# Fitting a helical minibinder to a HEAT-like repeat protein

The site posed a problem of mixed chemistry: its helices presented leucines and isoleucines among small glycines and alanines, with polar side chains and a loop tryptophan alongside. A binder had to cover uneven nonpolar surface without stranding hydrogen-bonding groups. The target was maestro heat-like repeat-containing protein family member 1 from Mauremys reevesii, possibly a single domain of it.

Target sequence: MDICRHLAKENAELLENLYSTTIASFSSSWEGIRAGAANLAGIILEHTDTQRMKWLDLEHLLMSLQVLEKDPSPTVQLVATELISDICPGRALGE

Starting binder, 88 residues: SEEEEAELEELEELLRRFNKFSRMVDKALKVSAPLLAKEVEKRGLSEEEQKEMHKEMEKFQKEVKKQLKELKKNIEEQYEELKSKKKN

A model of the two together, with the target as the first chain:
């Protein structure tokens, strides 16, 4: 158990760095980079337990994705909308 | 020793899942190239703008690949460390 927690701790820090790199690219001037960053955020969330996102600020992620929902690119908008639905499945659908 | 064997199997599975994750990250970033090419044509970007765009994309990809390489290294080191304990 303690060995597994040590592994998760080290992997969590590196995943935090990957997440920070990804979020920084959400504000790129280039549509393709914003879309790639949003796609990458989806892959990170898919392979991370959202209940264990202590190293990931879900409120900050949600706010960042809400900006992308209003992105001038329809592709970026679609990716962001799908990710918000994954983070908040009941509430996103109920809106 | 049953516990050590189970931990080795968990680390092997973690490495397999990491390799799959890494391939999915590469695939996710591949959407950028055609969108960037479309953006160049649509907006009529200058050579300087295209250069800055590609530079930013290369920086993004390089940093992502750097983080993936560090994750893989950590998993592999822990696997080799546990495996060497079995030799004793």
């Amino acid at each position: 158990m303690d060995i597994c927690r040590h592994l998760a701790k080290e992997n969590a820090e590196l995943l935090e760095n990957l997440y920070s790199t990804t979020i920084a690219s959400f504000s790129s001037s280039w549509e393709g980079i914003r879309a790639g960053a949003a796609n990458l955020a989806g892959i990170i969330l898919e392979h991370t337990d959202t209940q264990r996102m202590k190293w990931l600020d879900l409120e900050h992620l949600l706010m960042s994705l809400q900006v992308l929902e209003k992105d001038p690119s329809p592709t970026v908008q679609l990716v962001a909308t799908e990710l918000i639905s994954d983070i908040c499945p009941g509430r996103a659908l109920g809106e | 020793s049953e516990e050590e064997e189970a931990e080795l199997e968990e680390l092997e599975e973690l490495l397999r899942r990491f390799n799959k994750f890494s391939r999915m990250v590469d695939k996710a970033l591949k959407v950028s190239a055609p969108l960037l090419a479309k953006e160049v044509e649509k907006r009529g970007l200058s050579e300087e703008e295209q250069k800055e765009m590609h530079k930013e994309m290369e920086k993004f990809q390089k940093e992502v690949k750097k983080q993936l390489k560090e994750l893989k290294k950590n998993i592999e080191e822990q696997y080799e460390e546990l495996k060497s304990k079995k030799k004793n």

Every structure and effect described here was predicted, and no binding was measured.

The binder met the target with two helices. Each mutant was made from the template, meaning the best design so far, and compared with it.

## Mutant 1: L29A/L36Q

On binder helix 1, Leu29 touched target Leu40, and Leu36 covered target Gly32 and Ile33. Replacing them with alanine and glutamine gave a large predicted loss. Ala29 had no lasting contact and Gln36 only grazed Ile33. Lost nonpolar coverage was the likely cost, though the changes could not be separated.

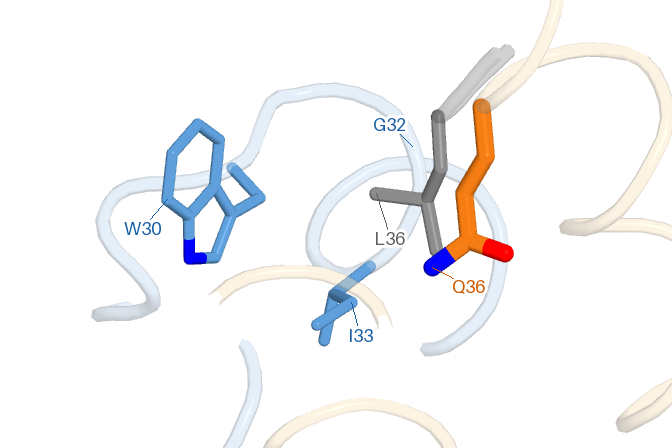
L36Q near target Trp30, Gly32 and Ile33, with the old side chain gray, the new one orange and target residues blue. Throughout, dashed lines are the polar contacts of just the one model drawn; the description keeps to bonds found in a majority of the models.

## Mutant 2: F60Y/E70A

On binder helix 2, Phe60 sat among target Thr21, Ser25, Ala37 and Leu40, while Glu70 rested on target Leu14. The mutant was predicted to bind more weakly. Tyr60 kept only Ser25 and Ala37, and Ala70 scarcely reached Leu14. The added hydroxyl may have displaced the ring, or the shortening at position 70 may have mattered.

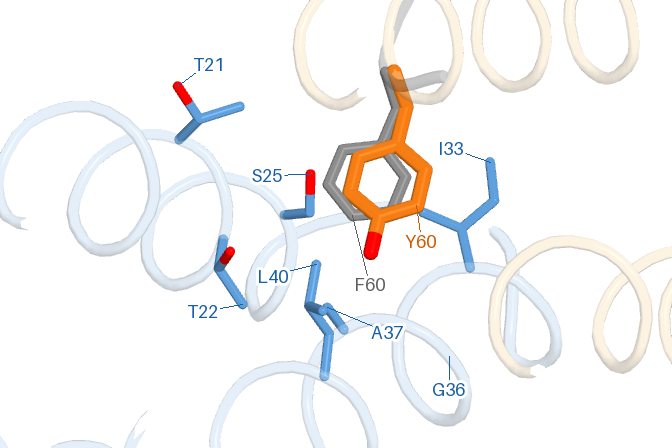
F60Y among target Thr21, Ser25, Ala37 and Leu40.

## Mutant 3: F21M/A28V

Binder Phe21 lay against target Leu18, Ile43, Ile44 and His47, and binder Ala28 against target Asn39. The predicted effect was strongly negative. Met21 touched target Leu15, Ile44 and His47, and Val28 added target Gly36 and Ile43, but binder Ser32 lost its hydrogen bond to the target backbone. Valine's extra bulk may have wedged helix 1 outward.

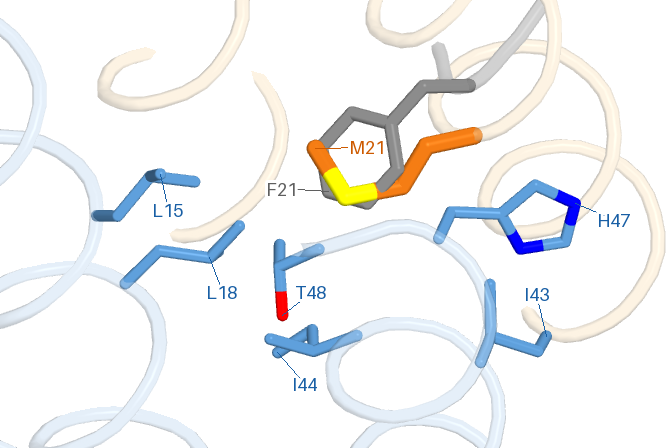
F21M beside target Leu18, Ile43, Ile44 and His47.

## Mutant 4: E7W/L36N

Binder Glu7 only brushed target Ile3, whereas binder Leu36 lay over target Gly32 and Ile33. This pair was far inferior by the score. The binder could not be placed reliably, leaving its new contacts unknown. As in mutant 1, a polar amide at position 36 was a plausible liability.

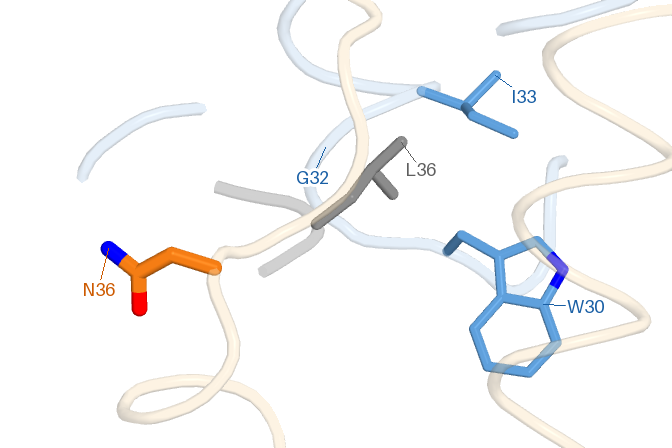
L36N laid onto the template's pose, near target Trp30, Gly32 and Ile33.

## Mutant 5: L14Q/K20A

Neither Leu14 nor Lys20 on binder helix 1 touched the target consistently. Changing both produced a predicted gain, and the mutant replaced the starting design as the template. Gln14 hydrogen-bonded to the backbone of target Ile3, while Ala20 stayed unengaged. An amide can pair with backbone groups as leucine cannot, which may explain the gain, although removing the lysine could also have helped.

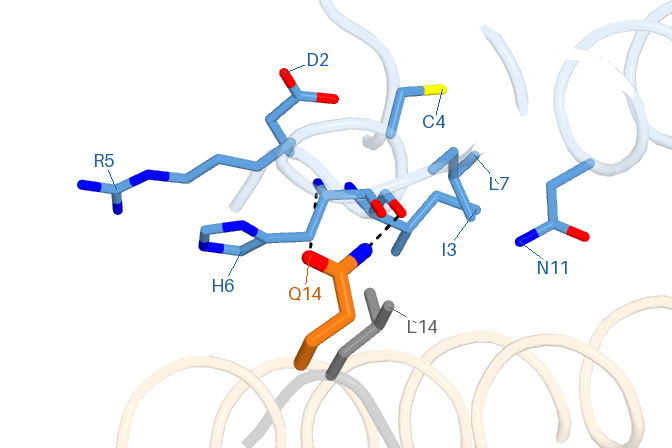
L14Q near target Ile3, Leu7 and Asn11.

## Mutant 6: F21I/V64I

Binder Phe21 now contacted target Ile3, Leu18, Ile43, Ile44 and His47; Val64 on helix 2 touched target Leu18 and Leu40. The double isoleucine mutant was predicted to bind more tightly and became the template. Ile21 retained just Ile44 and His47, while Ile64 kept its partners and added target Thr21. Better filling at position 64 may have outweighed the smaller footprint at 21.

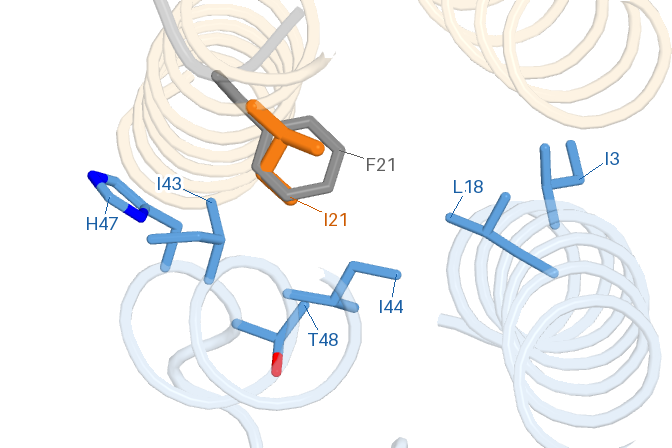
F21I beside target Leu18, Ile43, Ile44 and His47.

## Mutant 7: A28T/N74S

Binder Ala28 touched target Leu40 and made a backbone hydrogen bond to target Asn39. Binder Asn74 hydrogen-bonded to target Glu10 and leaned on target Leu14. The changes were predicted to weaken binding and were dropped. Thr28 touched Asn39 without that bond, and Ser74 bonded to target Asn11 instead. As with valine earlier, a branched side chain may have crowded position 28.

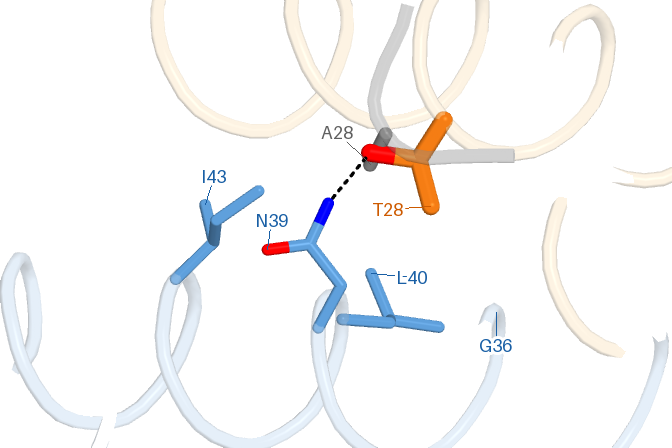
A28T facing target Gly36, Asn39, Leu40 and Ile43.

## Mutant 8: F18Y/F60S

Binder Phe18 contacted target Leu15 and Thr48, and binder Phe60 nestled among target Thr22, Ser25, Ala37 and Leu40. A large predicted loss followed. Tyr18 kept only Leu15, and Ser60 offered just a hydrogen bond to Ser25. That bond probably could not repay the loss of a buried ring.

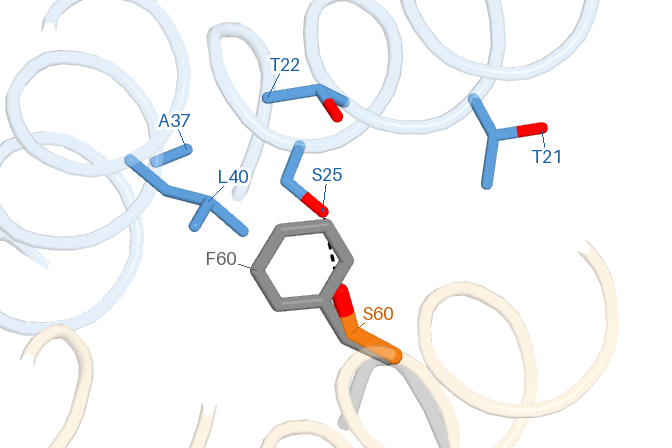
F60S among target Thr22, Ser25, Ala37 and Leu40.

## Mutant 9: L36F/L71I/N74S

Binder Leu36 touched target Gly32, binder Leu71 met target Asn11 and Leu14, and binder Asn74 engaged target Glu10 and Leu14. The combination was superior by the score and became the template.

Phe36 covered target Gly32 and Ile33, Ile71 lay on target Leu14 and Leu18, and Ser74 hydrogen-bonded to target Asn11. Glycine leaves backbone exposed, which may suit a flat ring. Since N74S had also appeared in a losing mutant, the nonpolar changes were plausible contributors, but none was isolated.

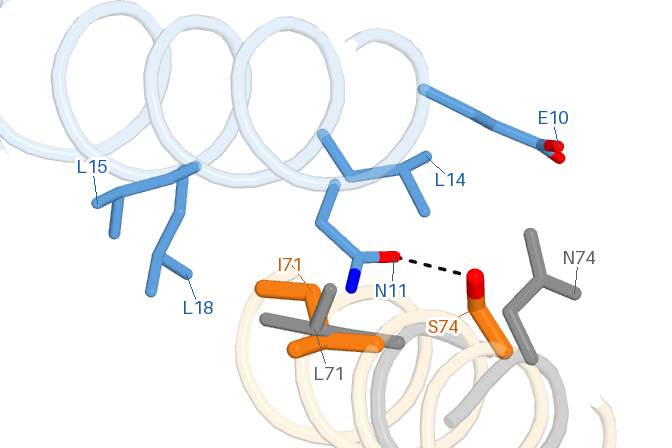
L71I/N74S near target Glu10, Asn11, Leu14 and Leu18.

## Mutant 10: R17E/F60W/Q78Y

Binder Arg17 skimmed target His47, Thr48 and Asp49, binder Phe60 occupied its pocket, and binder Gln78 hydrogen-bonded to target Asn11. The mutant was predicted to bind much more weakly.

Glu17 remained marginal, and Tyr78 reached target Ile3, His6 and Leu7. Trp60 hydrogen-bonded to target Ser25 and traded target Thr22 and Leu40 for Ile33 and Gly36. Binder Phe18 and Ile21 lost contacts, suggesting that the larger ring shifted the whole binder.

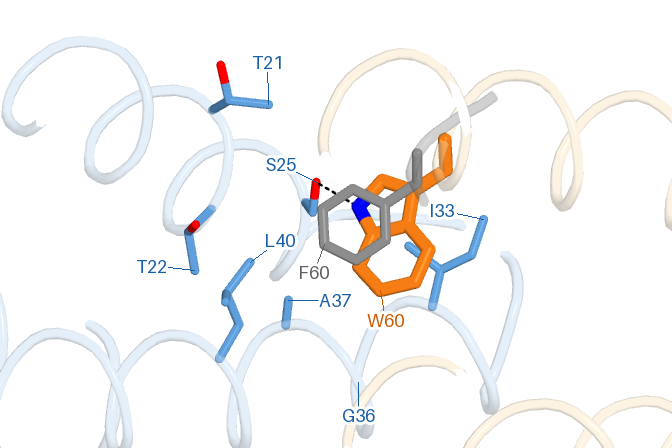
F60W among target Ser25, Ile33, Gly36 and Ala37.

## Mutant 11: E4F/E49K/L68K

Binder Glu4 had no regular partner, binder Glu49 grazed target Trp30, and binder Leu68 rested on target Leu18. The predicted effect was strongly negative. No dependable arrangement of the complex emerged, so contacts could not explain it. Placing a charge against Leu18 was one possible cause.

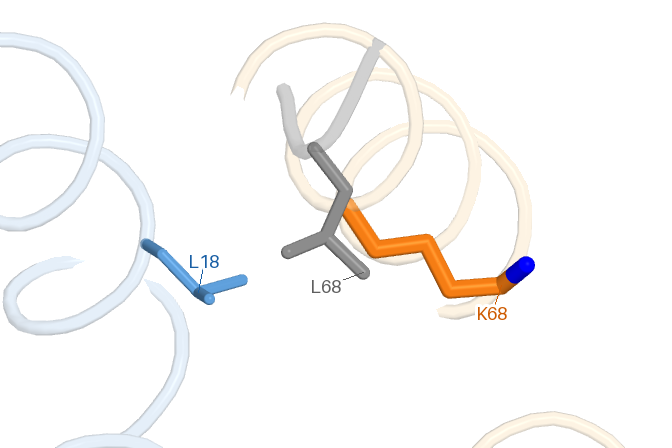
L68K beside target Leu18.

## Mutant 12: V25A/S74F/I75L

Binder Val25 and Ile75 lightly touched target Leu40 and Asn11, respectively, and binder Ser74 hydrogen-bonded to Asn11. The result was a predicted loss. Ala25 and Leu75 stayed peripheral, while Phe74 spread over target Leu7, Glu10, Asn11 and Leu14. Binder positions 74 and 78 both lost their bonds to Asn11, and neither the ring nor a new bond from binder Gln14 appeared to compensate.

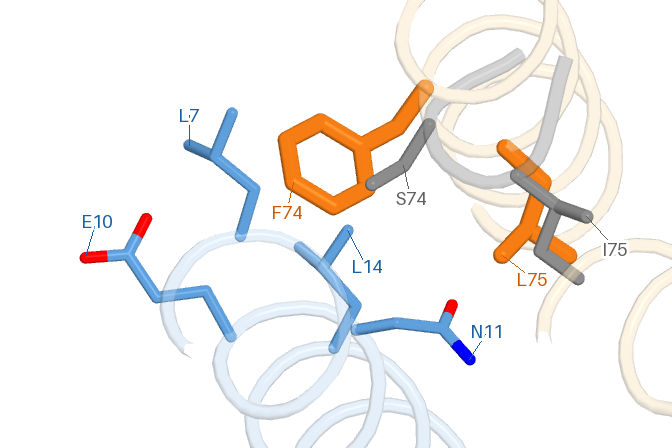
S74F/I75L near target Leu7, Glu10, Asn11 and Leu14.

## Mutant 13: E12R/F60W

Binder Glu12 made no persistent contact, while binder Phe60 touched target Thr22, Ser25, Ala37 and Leu40. The pair was predicted to weaken binding greatly. Arg12 found no partner, and Trp60 sat as in mutant 10. Binder Phe18 left target Leu15 and Thr48, and binder Ile21 left target Ile44, making the bulky indole the likelier cause.

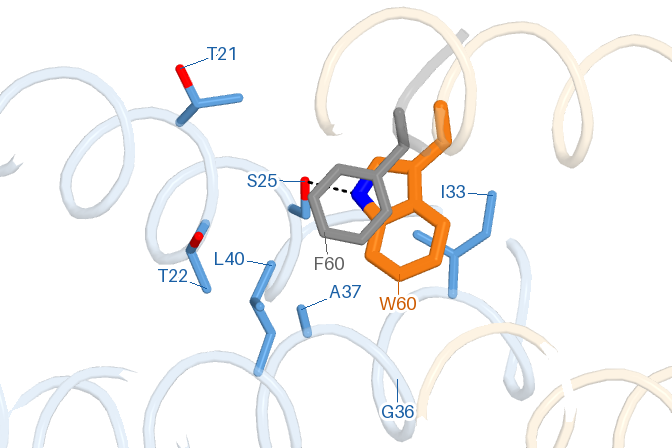
F60W with target Thr22, Ser25, Ala37 and Leu40.

## Mutant 14: F60W/I75L

Here the change at binder Phe60, seated against target Ala37 and Leu40, accompanied one at binder Ile75, which hardly reached target Asn11. By the score, the mutant was far inferior. Leu75 remained marginal, and Trp60 again moved toward target Ile33 and Gly36. Binder Ala28 lost its bond to target Asn39, consistent with a disturbance spreading to helix 1.

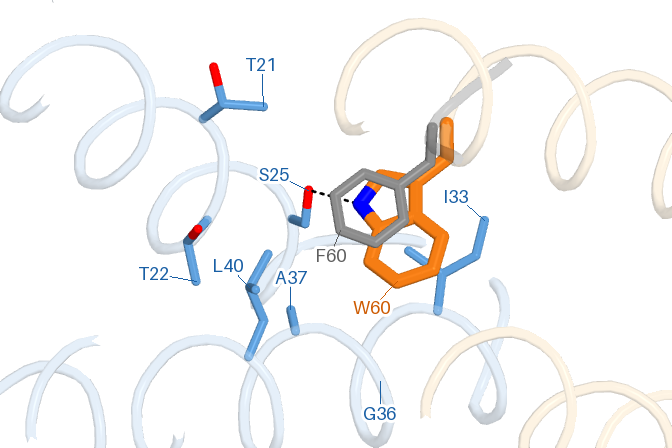
F60W near target Ile33, Gly36, Ala37 and Leu40.

## Mutant 15: F60W/E63K

Binder Glu63 lay against target Thr21, one helical turn from binder Phe60 in its pocket. Changing both brought a large predicted loss. Lys63 preserved the Thr21 contact despite its reversed charge. Trp60 bonded to target Ser25, but binder Phe18 and Ile21 again lost packing, suggesting the same problem of size.

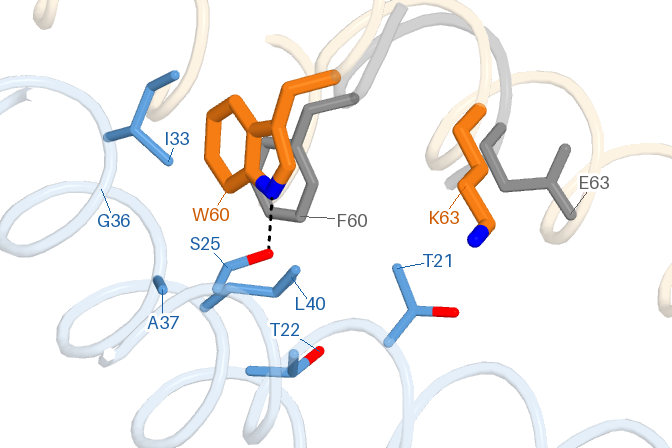
F60W/E63K beside target Thr21, Ser25 and Ala37.

## Mutant 16: L29A/V31L/Q67M

Binder Leu29 and Val31 touched target Gly36 and Ala35, respectively. Binder Gln67 lay along target Asn17 and Leu18, hydrogen-bonding to the Leu18 backbone and to target Thr21. The mutant was predicted to bind far more weakly. Ala29 and Leu31 both disengaged, and Met67 kept the packing but not the bonds. Any of these losses could have contributed.

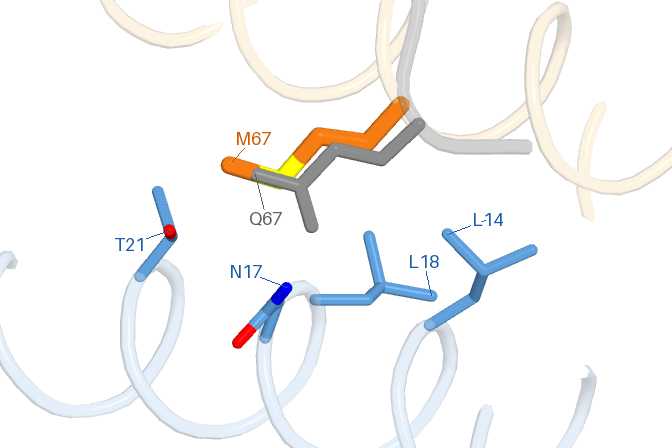
Q67M near target Leu14, Asn17, Leu18 and Thr21.

## Mutant 17: F60W/Q78Y

These changes replaced binder Phe60, beside target Ala37, and binder Gln78, bonded to target Asn11, this time leaving binder Arg17 intact. The predicted effect was strongly negative. Trp60 and Tyr78 settled much as in mutant 10, with the same losses at binder Phe18 and Ile21. R17E was therefore unnecessary for a large loss, and tryptophan remained the common suspect.

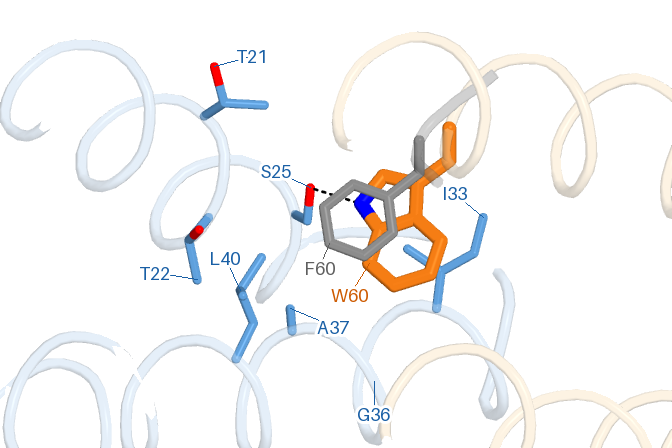
F60W beside target Ser25, Ile33, Gly36 and Leu40.

## Mutant 18: L35I/E49N/E56R

Binder Leu35 touched target Glu31, Gly32 and Thr75, and binder Glu49 brushed target Trp30. Binder Glu56 hydrogen-bonded to target Ser28 and Trp30 while resting on target Ile33. The changes gave a large predicted loss, and the modelled complex was too uncertain to interpret. Arginine cannot accept hydrogen bonds as glutamate does, which offered one possible explanation.

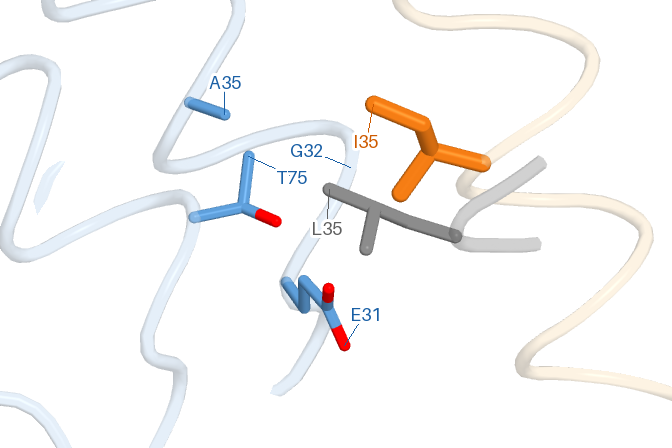
L35I near target Glu31, Gly32, Ala35 and Thr75.

## The resulting design

Mutant 9 was the best overall. It carried L14Q/K20A/F21I/L36F/V64I/L71I/N74S, showed a large predicted gain over the start and had a confidently modelled interface.

Final sequence: SEEEEAELEELEEQLRRFNAISRMVDKALKVSAPLFAKEVEKRGLSEEEQKEMHKEMEKFQKEIKKQLKEIKKSIEEQYEELKSKKKN

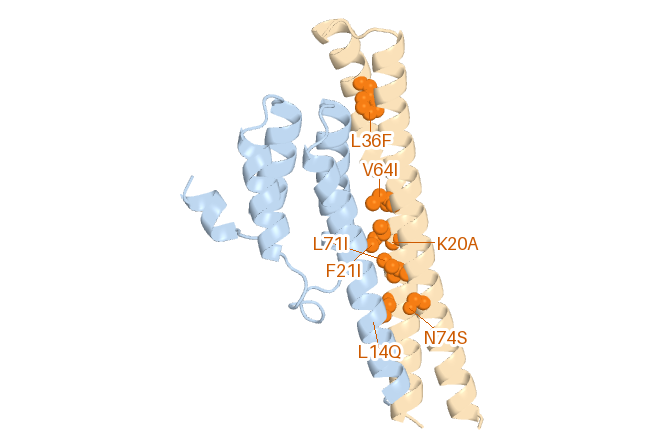
The final complex, with the target pale blue, the binder pale orange and side chains that differ from the start as orange spheres.

## What this target wants from a binder

The predictions favored a closely fitted nonpolar core, though the grouped changes made each positional preference an inference. Binder position 60 suited phenylalanine, against target Thr22, Ser25, Ala37 and Leu40. Binder Ile64, Leu68 and Ile71 surrounded target Leu18. On helix 1, Phe18 met target Leu15, Ile21 met target Ile44, a small Ala28 fitted beside target Asn39, and Phe36 covered target Gly32 and Ile33.

Around that core, the favored design supplied hydrogen-bonding partners: Glu56 for target Ser28 and Trp30, Gln67 for target Thr21, and Ser74 and Gln78 for target Asn11.

The predictions disfavored binders with tyrosine, serine or tryptophan at 60, polar amides at 36, branching at 28, alanine at 29, or positive charge at 56 or 68. New local contacts were a poor guide when packing elsewhere was lost.